# Mutating a minibinder against an LpdD-like chaperone-like domain

The starting design is an 89-residue minibinder that lays two helices against a largely helical face of its target, an LpdD-like chaperone-like domain-containing protein from Selenomonadales.

Target: MLSTKITVGSQPYEITAAVTLCGKDVVVAIGGGQAPHVGAAALALPRMSLKNNGVISATASVLCVTGHKEDVITRDAALRMASKLNTTVLVSVGLHLDNATPEDIKRLQANFERLVDKIETWLIKNRG

Starting design: NTLRRLQEAAQDQLDLAKSVVSMEKEIAKYAKAVIENAKKGDLEEAKSKAEDVIQDAKLIIETAEVMQELAEKMLELAEEEEEEEEENQ

Modelled complex:
Amino acid sequence: MLSTKITVGSQPYEITAAVTLCGKDVVVAIGGGQAPHVGAAALALPRMSLKNNGVISATASVLCVTGHKEDVITRDAALRMASKLNTTVLVSVGLHLDNATPEDIKRLQANFERLVDKIETWLIKNRG
Amino acid sequence: NTLRRLQEAAQDQLDLAKSVVSMEKEIAKYAKAVIENAKKGDLEEAKSKAEDVIQDAKLIIETAEVMQELAEKMLELAEEEEEEEEENQ
Repeated sequence: MLSTKITVGSQPYEITAAVTLCGKDVVVAIGGGQAPHVGAAALALPRMSLKNNGVISATASVLCVTGHKEDVITRDAALRMASKLNTTVLVSVGLHLDNATPEDIKRLQANFERLVDKIETWLIKNRG
Repeated sequence: NTLRRLQEAAQDQLDLAKSVVSMEKEIAKYAKAVIENAKKGDLEEAKSKAEDVIQDAKLIIETAEVMQELAEKMLELAEEEEEEEEENQ
């Protein structure tokens, strides 16, 4: 198994991923803000869409631990990576900022997007 | 087989190219934000958006390096397939 740690941003908007390649399957744990934790987890599986000329898509199962804020971004990240990489992806996300303003949320979202881009680039380089 | 591996590498290259396009669009958005904040004298926010440009530019460089490696792999796979076909003649 091959593993890495990927970090984006700076405090208080720093987000870190622990990424593991388990054969072709991927496990990603993402935490950030003031206290990393697990707020939601999603398991996504790739599938070929017969309606879209064999374009790879994905389906996901989502588990919510507390609150619903991370469930959407966790599901979306898992679906995105599974479809792009055509592999099974398990993602957990826990992001927390006390008294987050709309601007704080925008900054965390931007860093989360960068983190997912970095994860996908690392996986493409190192899988196979 | 070699042809399947070539197709997979080419699909990965296409996906990385699309990611770079998205990152360029983000850079343009953040550069516009620097212009706007500089005009109204909000130096703190202008600096923050300039940092966003730096982060996305670094991502583009990193992605392009992988794209180069992947292009070399595609060429190697294509040459390997050509040799296999010649050996079977």

Binder helix 1 rests on target D117 and I124 and forms a salt bridge with R127. Helix 2 pairs charges with target E103, R114 and K125. All structures and binding outcomes here are computed, not measured. Each variant mutates the best design so far.

## D56W

Binder D56, in helix 2, forms a salt bridge with target R114. Would the D56W variant be predicted to engage the target better than the starting design?

Result: No, the start is predicted to bind far better. The variant cannot be placed reliably on the target. Tryptophan removes a charge pair and probably crowds the site.

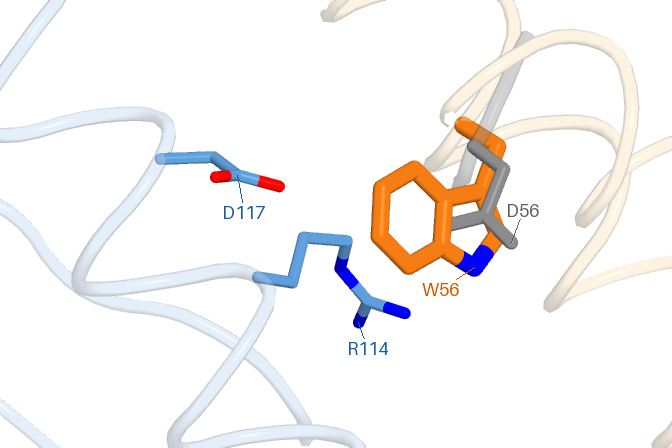
D56W beside target R114 and D117, with the old side chain gray, the new one orange and target residues blue. These views use one predicted model apiece and draw its polar contacts as dashes; the discussion ignores those that don't recur across predictions.

## Y30E and S48D

Binder Y30, in helix 1, grazes target A110 and R114; S48, in helix 2, grazes R107. Is predicted binding tighter, looser or the same?

Result: Looser. E30 pairs with target R114 and D48 with R107, so added salt bridges do not guarantee improvement. The cost of shedding water from these charges may outweigh the pairing.

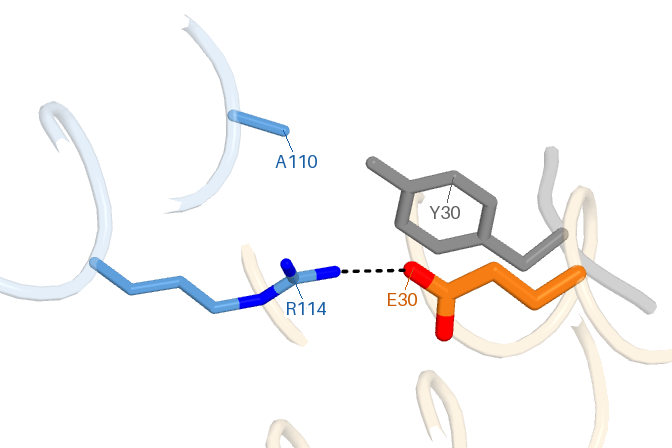
Y30E with target A110 and R114.

## S48F

Binder S48 only brushes target R107. Would S48F make a stronger or weaker candidate for binding?

Result: Stronger, by prediction, and S48F is carried forward. F48 lies against target Y13 and R107, and binder L59 gains contact with target D117. The larger nonpolar side chain probably covers surface that serine leaves open.

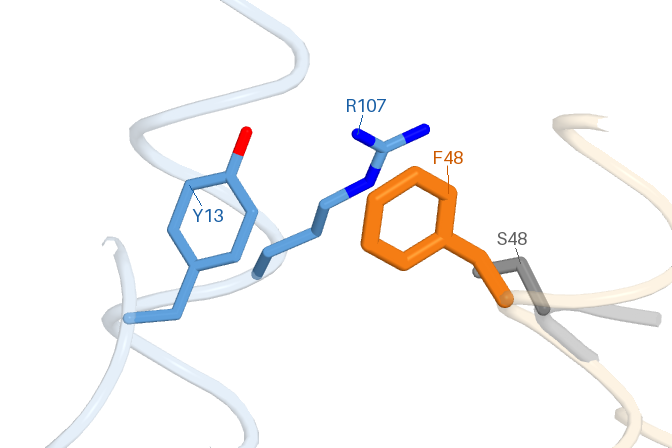
S48F with target Y13 and R107.

## D15N and T63I

Binder D15, in helix 1, leans on target K84; T63, in helix 2, skims T121. Does this variant retain, exceed or fall short of the predicted binding of the best design so far?

Result: It exceeds it, and both mutations stay. N15 hydrogen-bonds to the backbone of target K84 and I63 settles against T121, although binder M23 and L59 slip from target D117. Either mutation could be responsible.

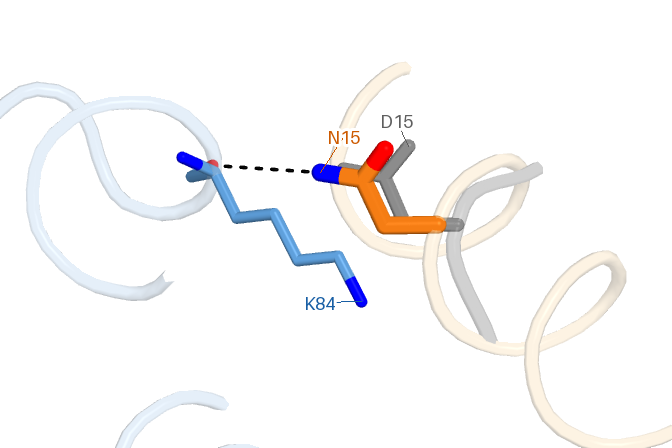
D15N with target K84.

## E62P

Binder E62, in helix 2, forms a salt bridge with target K118. Would E62P be preferred over the best design so far?

Result: No, it is predicted to bind far worse. P62 merely grazes target T121, though binder M23 regains target D117. Proline removes the charge pair and probably distorts the helix too.

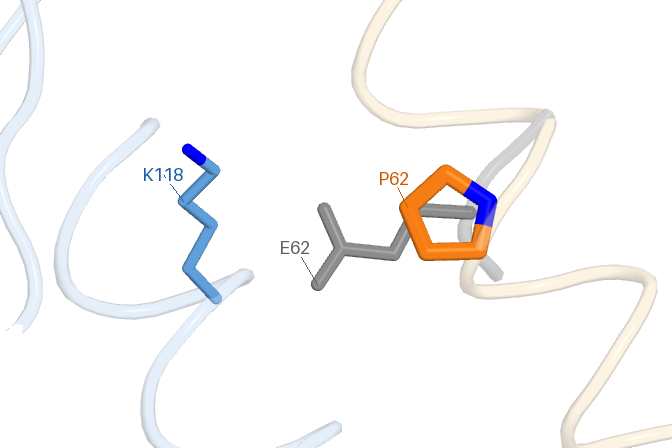
E62P with target K118.

## V66K

Binder V66, in helix 2, nestles against target T121 and K125. Is modelled binding with V66K tighter, looser or the same?

Result: Much looser, with no dependable bound arrangement. Lysine likely fits poorly in this snug site and repels target K125.

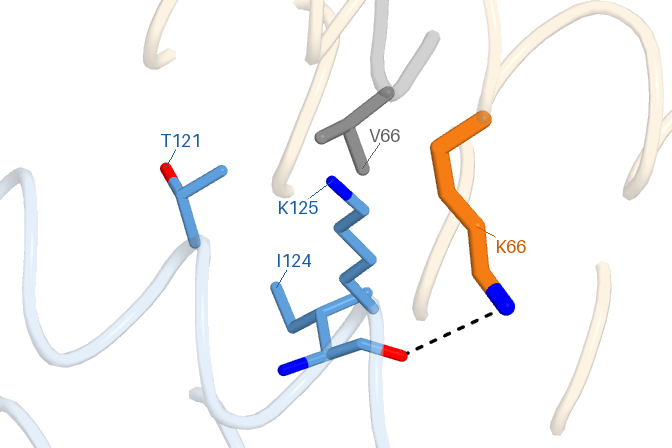
V66K with target T121, I124 and K125.

## D12M

Binder D12, in helix 1, touches target I124 and pairs with R127. Is D12M a stronger or weaker candidate?

Result: Weaker, the prediction suggests. M12 contacts target L85 and I124, but this apparently does not repay the lost salt bridge.

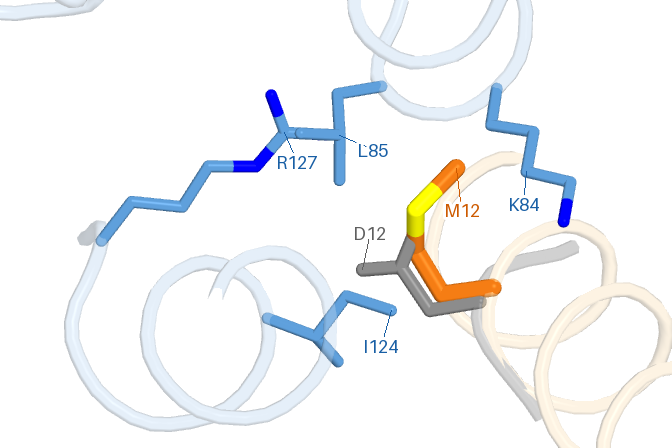
D12M with target K84, L85, I124 and R127.

## Y30L and F48Y

Binder Y30 skims target A110 and R114, while F48 rests on Y13 and R107. Is predicted binding retained, exceeded or reduced?

Result: Reduced. Y48 keeps both partners, whereas L30 makes no lasting target contact. Losing the Y30 ring may matter, but the added hydroxyl at 48 could also be responsible.

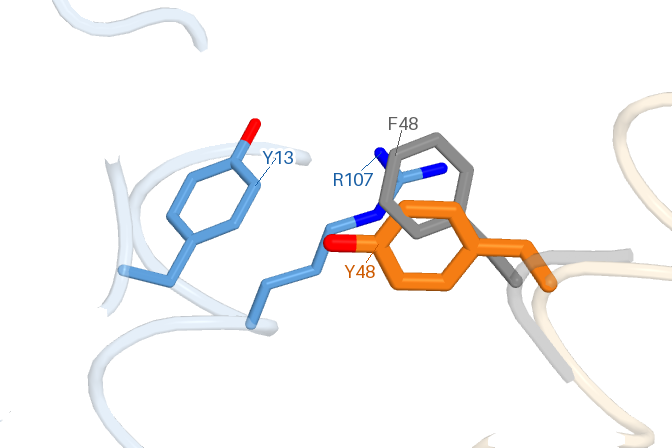
F48Y with target Y13 and R107.

## E69L

Binder E69, in helix 2, forms a salt bridge with target K125. Would E69L be preferred for engaging the target?

Result: No; predicted binding is about equal, so E69 stays. L69 lies along target K125, where contact with the lysine's hydrocarbon chain may substitute for charge pairing.

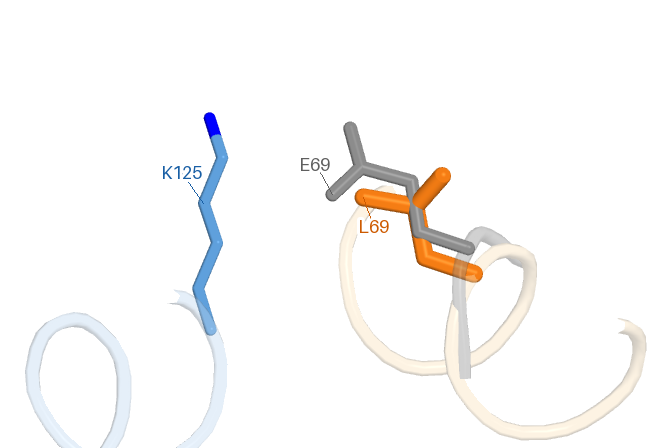
E69L with target K125.

## F48W

Binder F48 sits against target Y13 and R107. Is predicted binding with F48W tighter, looser or the same?

Result: About the same, and F48 stays. W48 touches the same residues, so the larger ring seems to fit without adding anything.

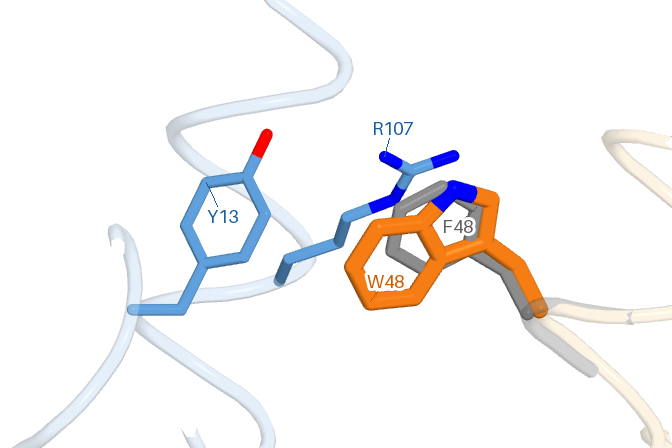
F48W with target Y13 and R107.

## M23R

Binder M23, in helix 1, lightly touches target D117. Would M23R be a stronger or weaker candidate?

Result: Stronger, as modelled, and M23R is adopted. R23 forms a salt bridge with target D117, which apparently outweighs sitting near the positive R114.

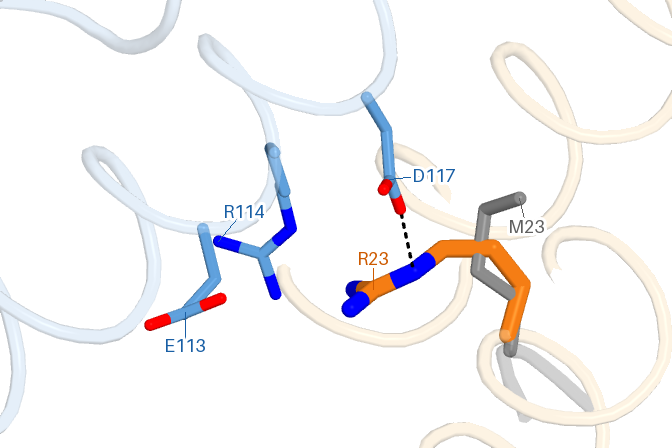
M23R with target E113, R114 and D117.

## D12E and E62Q

Binder D12 touches target I124 and pairs with R127; E62 pairs with K118. Does this variant retain, exceed or fall short of the best design so far?

Result: Its predicted binding falls far short. E12 keeps both contacts, but Q62 only brushes target K118 and T121, and binder L16 loses target T121. The missing salt bridge at 62 is the likelier cause, though neither mutation is tested alone.

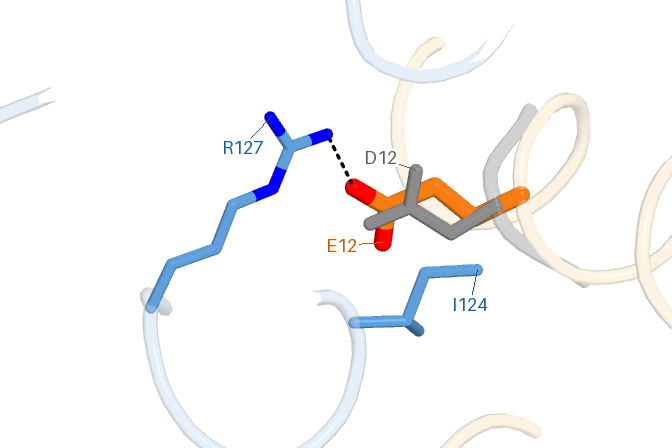
D12E with target I124 and R127.

## E8Q

Binder E8, in helix 1, has no consistent target contact. Would E8Q be preferred over the best design so far?

Result: No; neither is predicted to bind appreciably better, so E8 stays. Q8 just reaches target R127, probably too lightly to matter.

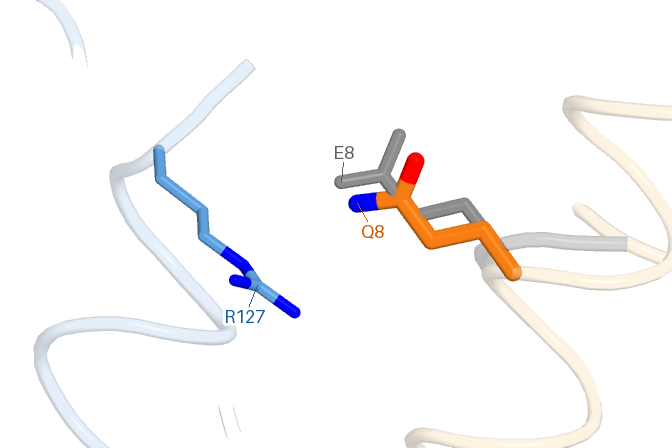
E8Q with target R127.

## A64S

Binder A64, in helix 2, makes no regular contact with the target. Is computed binding with A64S tighter, looser or the same?

Result: About the same, and A64 stays. S64 also lies outside the interface, which likely explains the tie.

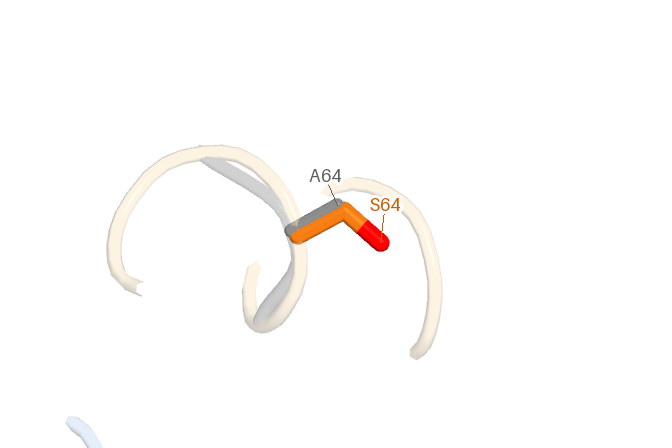
A64S, with no target residue close enough to be drawn.

## F48M and K73R

Binder F48 now rests mainly on target R107; K73, in helix 2, grazes R127. Is this variant a stronger or weaker candidate?

Result: Neither; it seems equivalent in predicted binding and is not adopted. M48 still lies against target R107, while R73 makes no lasting contact. Position 48 may not need a ring.

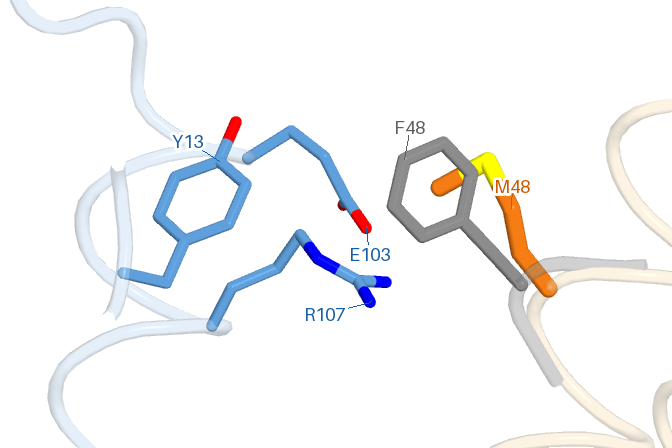
F48M with target Y13, E103 and R107.

## L16T

Binder L16, in helix 1, sits against target T121 and I124. Does L16T retain, exceed or fall short of the best design so far?

Result: It falls short in predicted binding. T16 only skims target I124, although binder L70 gains contact there. The shorter, more polar threonine probably leaves this patch underfilled.

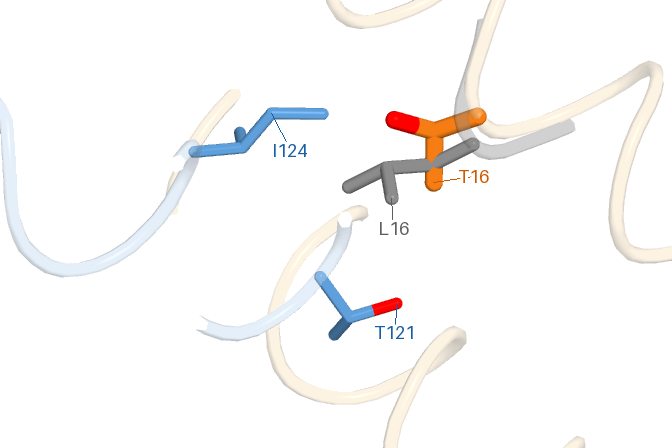
L16T with target T121 and I124.

## F48I

Binder F48 leans on target R107. Would F48I be preferred for engaging the target?

Result: No; predicted binding is about equal, so F48 stays. I48 only brushes target R107, and binder E45 loses its salt bridge to that arginine. The contacts do not explain the tie.

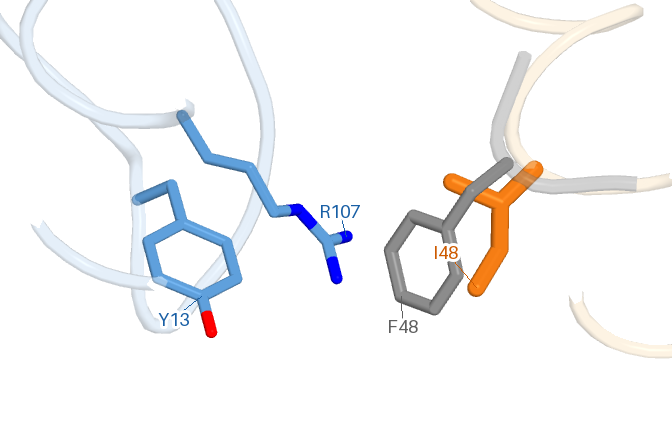
F48I with target Y13 and R107.

## The resulting design

The best design overall carries D15N, M23R, S48F and T63I. It is predicted to bind far better than the start, with a confidently modelled interface.

Final design: NTLRRLQEAAQDQLNLAKSVVSREKEIAKYAKAVIENAKKGDLEEAKFKAEDVIQDAKLIIEIAEVMQELAEKMLELAEEEEEEEEENQ

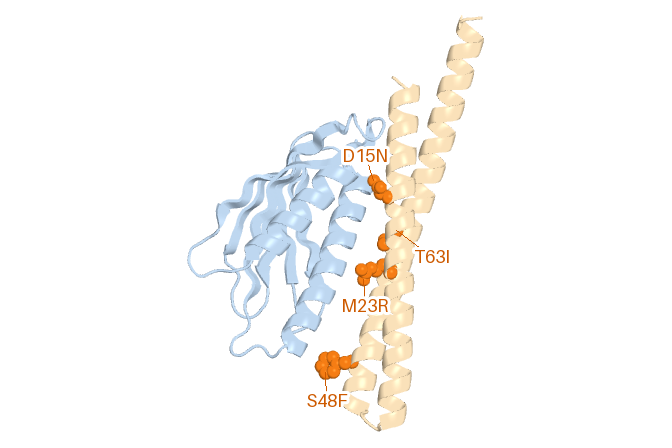
The final complex, with the target pale blue, the binder pale orange and side chains that differ from the start as orange spheres.

## What this target wants

The predictions favor well-placed charges around nonpolar contacts. On the binder, they support acidic residues at 12, 56 and 62, facing target R127, R114 and K118, and arginine at 23, facing D117. Binder E45, K49 and D52 also form salt bridges, but are untested.

Leucine at binder 16 and valine at 66 suit the target's T121, I124 and K125 patch. Binder 48, beside target R107, favors a sizeable hydrophobic side chain: phenylalanine, tryptophan and isoleucine fare alike. N15 and I63 are favored as a pair, while 8, 64 and 69 tolerate the substitutions tried.

The predictions argue against tryptophan at binder 56, proline at 62, lysine at 66 and threonine at 16, and against assuming that any extra salt bridge helps. Y30 is safest kept, though both variants that replace it also change position 48.